# Residue replacements in a minibinder against a CHC2 zinc finger protein

Target, a zinc finger CHC2-type domain-containing protein from Gemmatimonadota (possibly a single domain): MIPDDVVDQVAHAADIVAIIGEHVRLKKTGSVYRGPCPFHQGTNANFSVVPGGGYTCFVCGEKGSVFTFVQKRLGLTFVEAVKYVGEKSGIEVVEVQRKREGPDPREPL

Starting 81-residue binder: SKEEIIRILSRRIRKTRRKMAKVDAKQDKVWRKFKKETEDDPDDEEAEERFFKKEIKLMFRYRRLRQRLYRLKQRKYKLEQ

Modelled complex:
């Protein structure tokens, strides 16, 4: 398992625009970034990403954090998603082998 | 005391999480309303722009709450060390 404070640090440090931008052609539109939705395969710019926030597509209803995106788009588990995003953010993520206490880390940040 | 501050922070964290859940529910409601209003004309650009503006306001509100949540959790973690 991954300590909650490490998950929070990775989420806070992550550049969601840069990370999602590796998979979706994003263009800045005002204060947000827009592009075609990778989940419903649309061509219109209905997929929105907020810097320091999350993503949404108001056509298919997909929304979430940077972790949600990489889990769904790349087929990663939550632990793998945190490691993936951590690497992109310059944070080494080390799993702890001891039994985890507290709530499931997959809850929204 | 240190313990009392941690208790206060924990209450504020729970309250912030509840507010984030309310924003998330509002996003779902806005999306359902958009889908219902556009079911006969999926390419209605005026409806898309109208709902996009509503969605963006909710996304920024969610971001502000998430930033507050992070700051509260960092304070609590530091005191627990």
């Amino acid at each position: 398992m991954i300590p909650d404070d490490v998950v929070d640090q990775v989420a806070h440090a992550a550049d969601i625009v840069a990370i999602i931008g590796e998979h979706v052609r994003l263009k800045k539109t005002g204060s947000v970034y827009r592009g075609p939705c990778p989940f419903h395969q649309g061509t219109n710019a209905n997929f929105s990403v907020v810097p320091g926030g999350g993503y949404t597509c108001f056509v298919c209803g997909e929304k979430g954090s940077v972790f949600t995106f990489v889990q769904k788009r790349l087929g990663l588990t939550f632990v793998e998603a945190v490691k993936y995003v951590g690497e992109k953010s310059g944070i080494e993520v080390v799993e702890v082998q001891r039994k985890r206490e507290g709530p499931d880390p997959r809850e929204p940040l | 005391s240190k313990e009392e501050i941690i208790r206060i922070l924990s209450r504020r964290i729970r309250k912030t999480r509840r507010k984030m859940a309310k924003v998330d529910a509002k996003q779902d409601k806005v999306w359902r309303k958009f889908k219902k209003e556009t079911e006969d004309d999926p390419d209605d650009e005026e409806a898309e722009e109208r709902f996009f503006k509503k969605e963006i306001k909710l996304m920024f509100r969610y971001r502000r709450l998430r930033q507050r949540l992070y700051r509260l959790k960092q304070r609590k973690y530091k005191l627990e060390q």

The binder lays two helices across the target. Helix 1 meets target Lys63 and the loop around Phe58, while helix 2 runs from that loop over target strand residues Val32, Val50 and Thr56 to the helix bearing Asp5, Asp8 and His12.

All structures and binding outcomes here come from computation, not experiment. Each step modifies the best design so far, called the reference. Residues belong to the binder unless marked as the target's.

## Step 1: Lys35 to Gln, Tyr70 to Phe

Lys35 hydrogen-bonds to the backbone of target Val59, and Tyr70 rests against target Asp8 and His12. In terms of predicted binding, the pair improves on the starting design and becomes the reference. Gln35 only grazes target Val59, while Phe70 keeps the ring's contacts. The hydroxyl appears dispensable, though neither replacement is isolated.

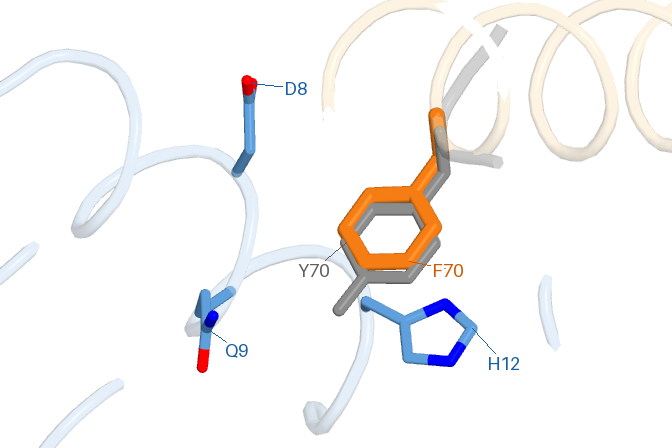
Tyr70 (gray) to Phe (orange), with target Asp8, Gln9 and His12 in blue. Only one of the repeated predictions is pictured each time, with dashes for its possible hydrogen bonds; the text counts only contacts that most of the models share.

## Step 2: Glu49 to Arg, Tyr77 to Glu

On helix 2, Glu49 brushes target Arg34 and Tyr77 lies against target Asp5. Scored against the reference, the variant is predicted to bind far worse. It has no reliable placement. Both replacements put like charges near each other, so repulsion is a plausible cause.

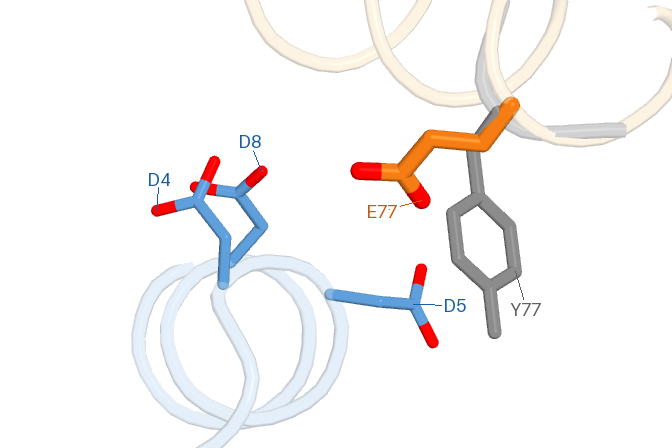
Tyr77 to Glu, overlaid on the reference pose, with target Asp4, Asp5 and Asp8.

## Step 3: Phe70 to Ala, Lys73 to His

Phe70 contacts target Asp8 and His12, and Lys73 forms salt bridges with target Asp4 and Asp8. Introducing both replacements sharply decreases predicted affinity. The binding mode becomes uncertain, possibly because a ring and a positive charge are withdrawn together from the acidic target helix.

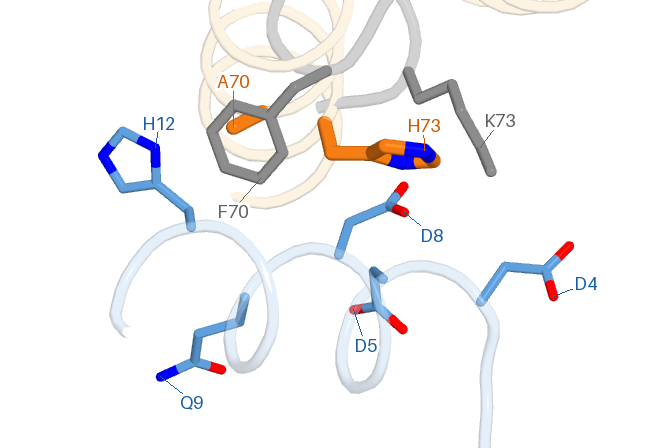
Phe70 to Ala and Lys73 to His, with target Asp4, Asp8 and His12.

## Step 4: Phe52 to Tyr

Phe52, on helix 2, leans on target Arg34. Our model suggests that tyrosine hinders recognition of the target. Tyr52 touches target Phe58 as well as Arg34, so the contacts do not explain the loss.

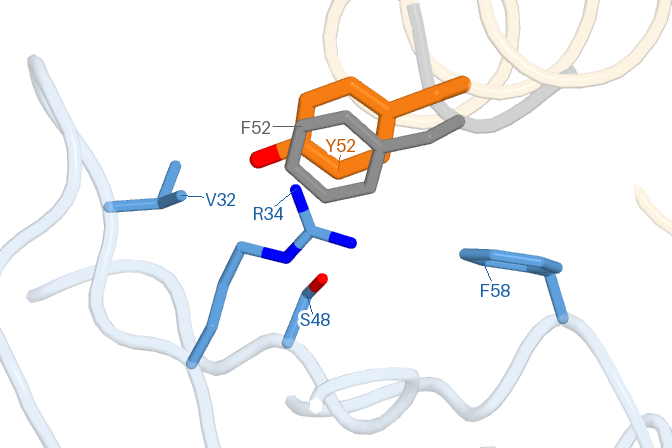
Phe52 to Tyr, with target Val32, Arg34, Ser48 and Phe58.

## Step 5: Glu55 to Val

Glu55, on helix 2, hydrogen-bonds to target Thr56 and lies against both it and target Phe58. In terms of modelled binding, valine is an improvement and is carried forward. Val55 keeps both neighbors without the hydrogen bond, and Phe52 gains contact with target Val32. A compact nonpolar group probably suits this patch better than a carboxylate, which is costly to shield from water.

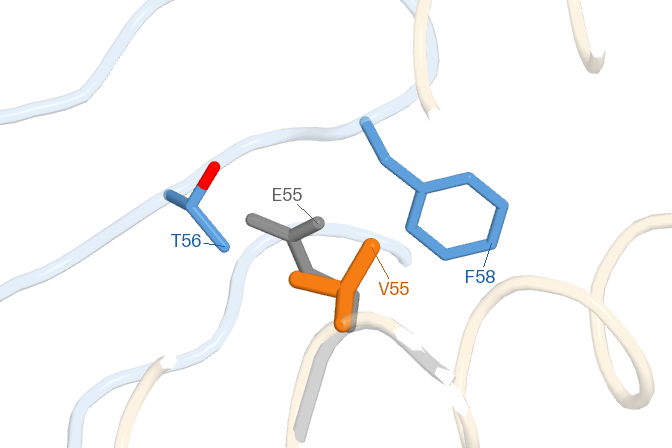
Glu55 to Val, with target Thr56 and Phe58.

## Step 6: Asp28 to Lys, Phe70 to Val

Asp28, on helix 1, pairs with target Lys63, while Phe70 covers target Asp8 and His12. The variant's computed binding is judged far worse than the reference's. No dependable complex emerges. Lys28 may repel target Lys63 and valine may be too short to replace the ring, but the effects cannot be separated.

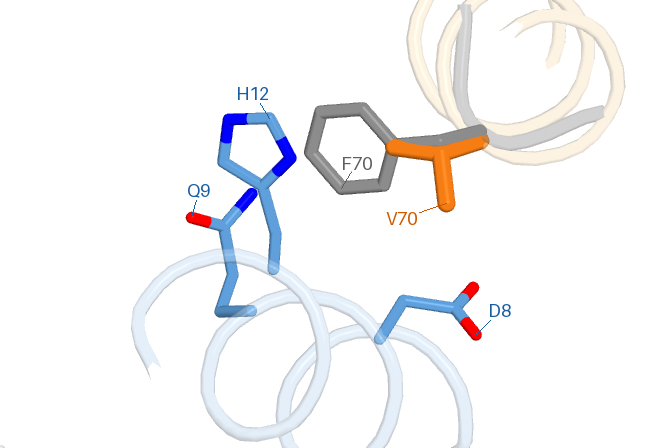
Phe70 to Val, overlaid on the reference pose, with target Asp8, Gln9 and His12.

## Step 7: Phe52 to Tyr

With Val55 present, Phe52 touches target Val32, Arg34 and Phe58. Introducing tyrosine leaves predicted affinity about unchanged, and the reference stands. Tyr52 retains only target Arg34. The added hydroxyl shows no benefit in either background.

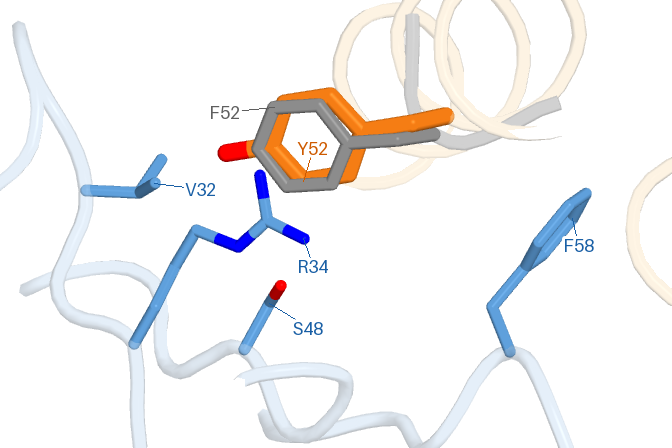
Phe52 to Tyr, with target Val32, Arg34, Ser48 and Phe58.

## Step 8: Lys73 to Phe

Lys73 forms salt bridges with target Asp4 and Asp8. Our model suggests that phenylalanine weakens recognition. The ring lies against target Asp4, Asp5 and Asp8 but cannot pair with their charges, a likely cost. Arg17 gains a salt bridge to target Asp4, while Tyr77 loses target Asp5 and Arg66 loses its hydrogen bond to target Gly53.

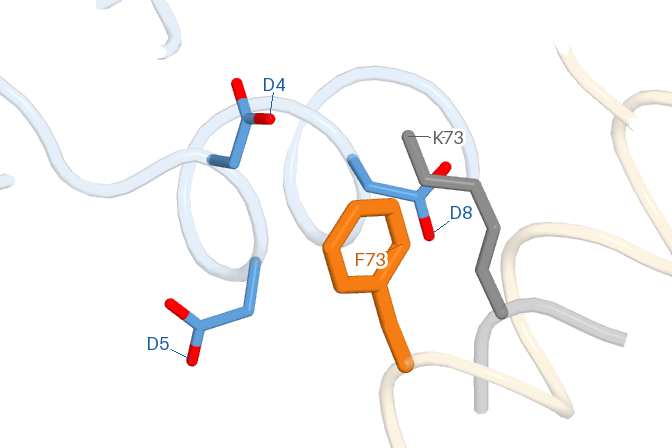
Lys73 to Phe, with target Asp4, Asp5 and Asp8.

## Step 9: Ile56 to Pro

Ile56 sits within helix 2, against target Val32. In terms of predicted binding, proline is a large step backward. The variant cannot be placed reliably. Proline lacks the amide hydrogen needed for helical hydrogen bonding and probably distorts this central stretch.

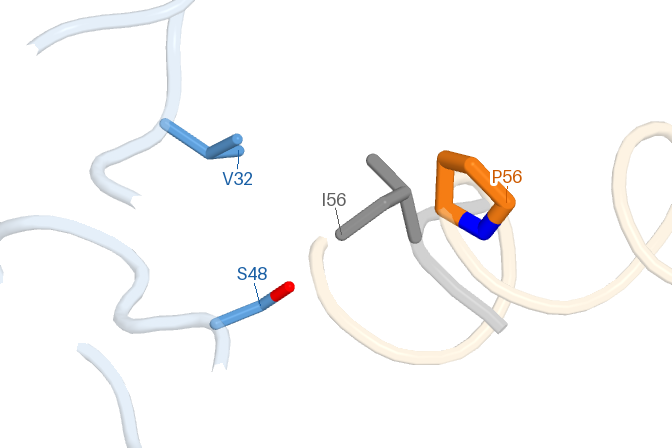
Ile56 to Pro, overlaid on the reference pose, with target Val32 and Ser48.

## Step 10: Gln74 to Arg

Gln74, late in helix 2, hydrogen-bonds to target Gln9. Scored against the reference, the variant has roughly equivalent predicted binding and is not kept. Arg74 forms a salt bridge with target Asp5, and Phe52 loses target Val32. The gain and losses may cancel.

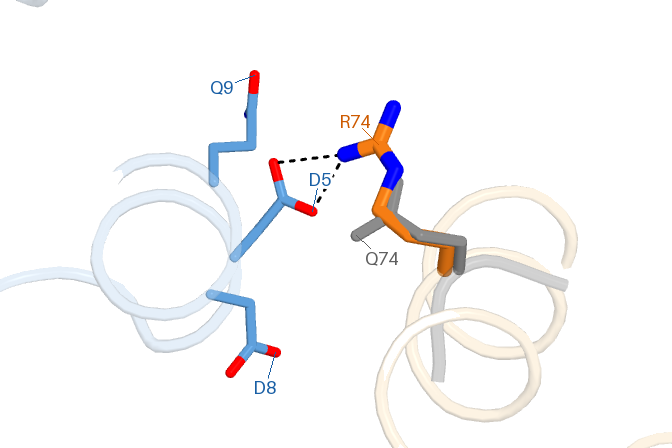
Gln74 to Arg, with target Asp5, Asp8 and Gln9.

## Step 11: Gln74 to Val

Gln74 again starts out bonded to target Gln9. Introducing valine decreases expected affinity. Val74 makes no lasting target contact, and Phe52 again loses target Val32. Unlike arginine, valine offers no substitute polar interaction, which may explain the difference.

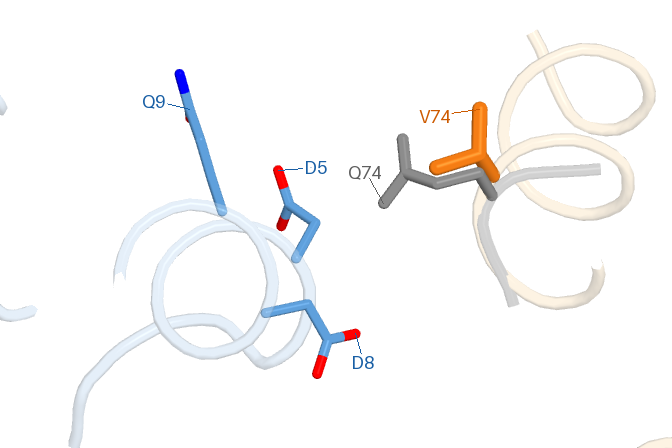
Gln74 to Val, with target Asp5, Asp8 and Gln9.

## Step 12: Val55 to Glu, Phe70 to Tyr

Val55 touches target Thr56 and Phe58, and Phe70 touches target Asp8 and His12. Our model suggests that restoring both starting residues greatly hinders recognition. Those contacts persist, Glu55 regains its hydrogen bond to target Thr56, and Asp24 adds a backbone hydrogen bond with target Lys63. The cost of partly burying polar groups may outweigh the added bonds.

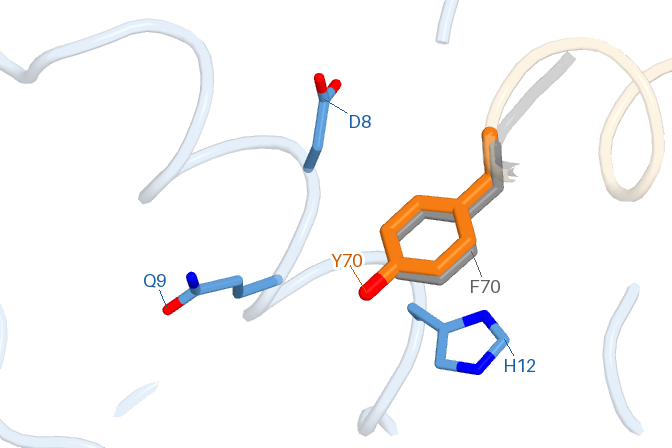
Phe70 to Tyr, with target Asp8, Gln9 and His12.

## Step 13: Lys73 to Arg, Lys76 to Arg

Lys73 pairs with target Asp4 and Asp8, whereas Lys76 has no consistent partner. In terms of computed binding, the pair is neither a clear gain nor a loss, and is not adopted. Arg73 keeps the salt bridge to target Asp8, and Arg76 stays unengaged. Either positive side chain seems adequate at position 73.

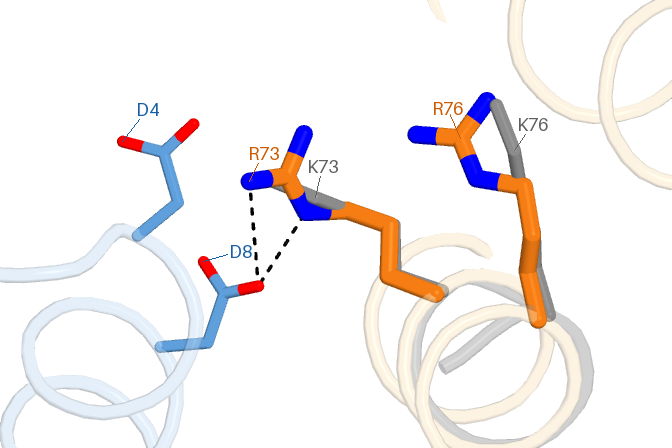
Lys73 to Arg and Lys76 to Arg, with target Asp4 and Asp8.

## Step 14: Trp31 to Tyr, Ile56 to Val

Trp31, on helix 1, hydrogen-bonds to the backbone of target Phe58 and Val59 and rests on target Phe58, Cys60 and Gly61. Ile56 contacts target Val32. The variant's predicted binding is judged better, making it the new reference.

Tyr31 lies along target Val59, Cys60 and Gly61 without those bonds, and Val56 keeps target Val32. Gln27 and Glu48 gain hydrogen bonds to target Thr56 and Asn44, respectively, and Met59 reaches target Val49. The smaller side chains may let the helices settle more closely, though neither can be credited alone.

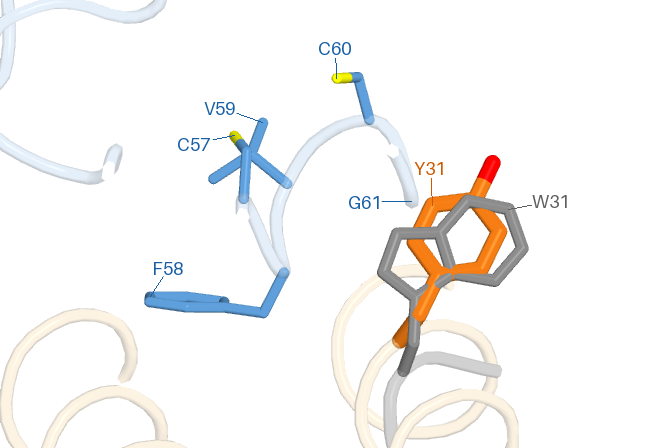
Trp31 to Tyr, with target Cys57 through Gly61.

## Step 15: Phe52 to Leu, Arg63 to Leu

Phe52 contacts target Val32, Arg34 and Phe58. Arg63, on helix 2, lies over target Val50, Gly52 and Gly53 and hydrogen-bonds to the backbone of target Pro51. Introducing both leucines greatly decreases predicted affinity. The binder shifts pose, with Leu52 on target Thr29 and Val32 and Leu63 on target Gly53 alone. Lost reach and hydrogen bonding may unseat the helix.

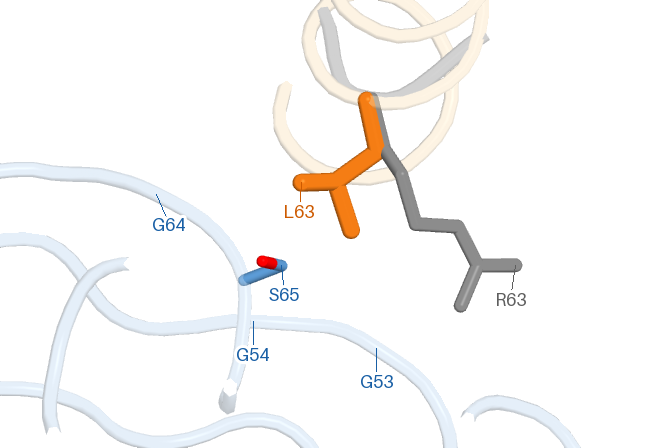
Arg63 to Leu, with the old binder overlaid on the new pose, beside target Gly53, Gly54, Gly64 and Ser65.

## Step 16: Lys73 to Phe

In the current reference, Lys73 forms a salt bridge with target Asp8. Our model suggests that phenylalanine strongly hinders recognition. As in step 8, the ring meets target Asp4, Asp5 and Asp8, and Arg17 pairs with target Asp4. Glu48 and Gln74 lose their hydrogen bonds to the target. Wider contact again seems a poor substitute for complementary charge.

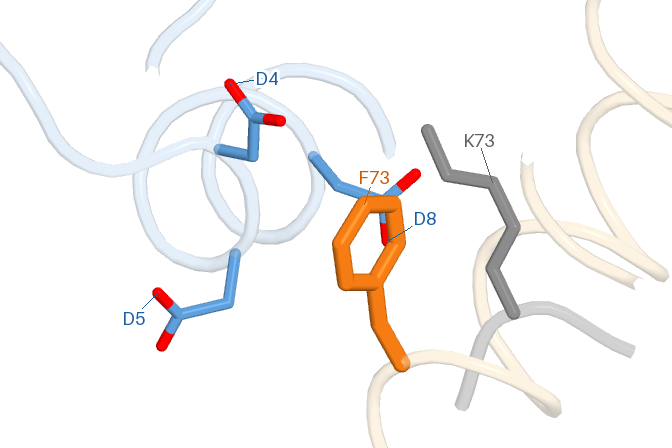
Lys73 to Phe, with target Asp4, Asp5 and Asp8.

## Step 17: Asp24 to Glu, Arg63 to Tyr

Asp24, on helix 1, pairs with target Lys63, and Arg63 spans target Val50 through Gly53. In terms of modelled binding, the pair is a major setback. Glu24 has no stable partner, and Tyr63 touches target Val50 and Gly53 without the backbone bond. Gln27 and Gln74 also lose hydrogen bonds, while Gln35 and Glu48 gain others. Either replacement could be responsible, since each gives up a polar anchor.

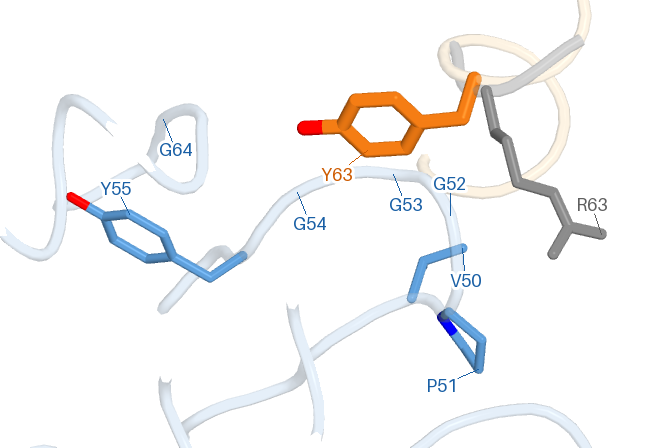
Arg63 to Tyr, with target Val50 through Tyr55.

## Step 18: Phe34 to Leu, Arg63 to Asp

Phe34, on helix 1, rests on target Phe58 and Val59, and Arg63 bonds to the backbone of target Pro51. Scored against the reference, the variant is predicted to bind much more weakly. Its placement is unresolved. Aspartate cannot donate arginine's hydrogen bond and leucine offers less surface than a ring, so both may contribute.

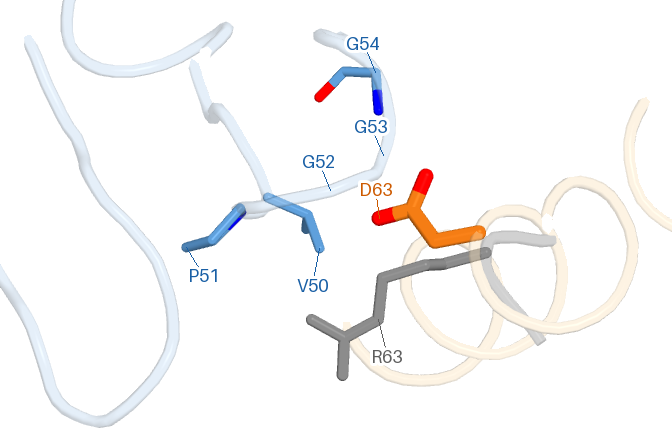
Arg63 to Asp, overlaid on the reference pose, with target Val50 through Gly54.

## Step 19: Phe60 to Val, Gln74 to Gly

Phe60, on helix 2, touches target Ser31 and Val50, and Gln74 bonds to target Gln9. Introducing the pair decreases predicted affinity. Neither new residue holds a target contact, and Phe70 loses target Gln9. New contacts from Tyr31 to target Phe58 and from Phe52 to target Thr29 apparently do not compensate. Glycine may also loosen the helix.

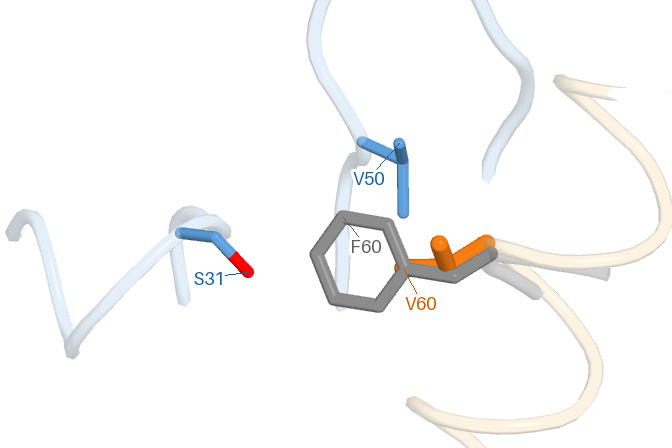
Phe60 to Val, with target Ser31 and Val50.

## The resulting design

The best design is the step 14 variant: SKEEIIRILSRRIRKTRRKMAKVDAKQDKVYRKFQKETEDDPDDEEAEERFFKKVVKLMFRYRRLRQRLFRLKQRKYKLEQ

It carries Trp31 to Tyr, Lys35 to Gln, Glu55 to Val, Ile56 to Val and Tyr70 to Phe. Its predicted binding is far better than the starting design's, and its interface is modelled with confidence.

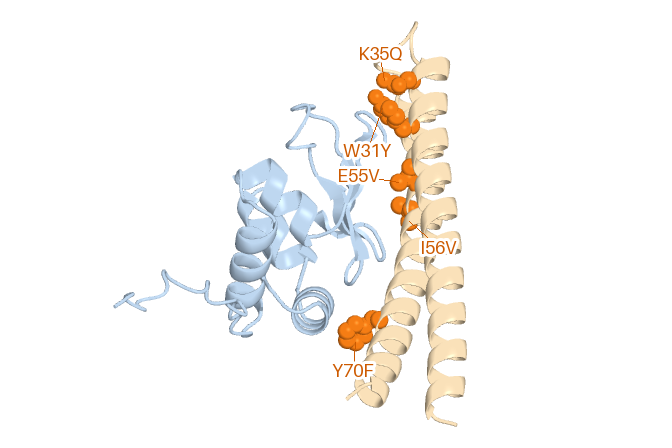
The final complex, with the target pale blue, the binder pale orange and side chains that differ from the start as orange spheres.

## What the target wants from a binder

The predictions favor a nonpolar center over target Val32, Val50, Thr56 and Phe58, supplied by binder Phe34, Phe51, Phe52, Val55, Val56, Met59 and Phe60. Valine in place of glutamate at 55 is the only gain isolated by a single replacement. Tyr31 on the target loop, Val56, and Phe70 on the target helix are favored as members of pairs.

Around this center, the predictions favor matched polar groups: Asp24 and Asp28 facing target Lys63, lysine or arginine at 73 facing target Asp8, and glutamine or arginine at 74. Arg63 appears to anchor the binder at target Pro51, although it is only ever replaced alongside another residue.

The predictions disfavor proline within helix 2, phenylalanine at 73 and valine at 74, and tyrosine at 52 brings no benefit. Paired replacements also argue against facing like charges and against shrinking the phenylalanines at 34, 52, 60 and 70. Extra hydrogen bonds do not by themselves improve predicted binding, particularly where they place a polar group on a largely nonpolar patch.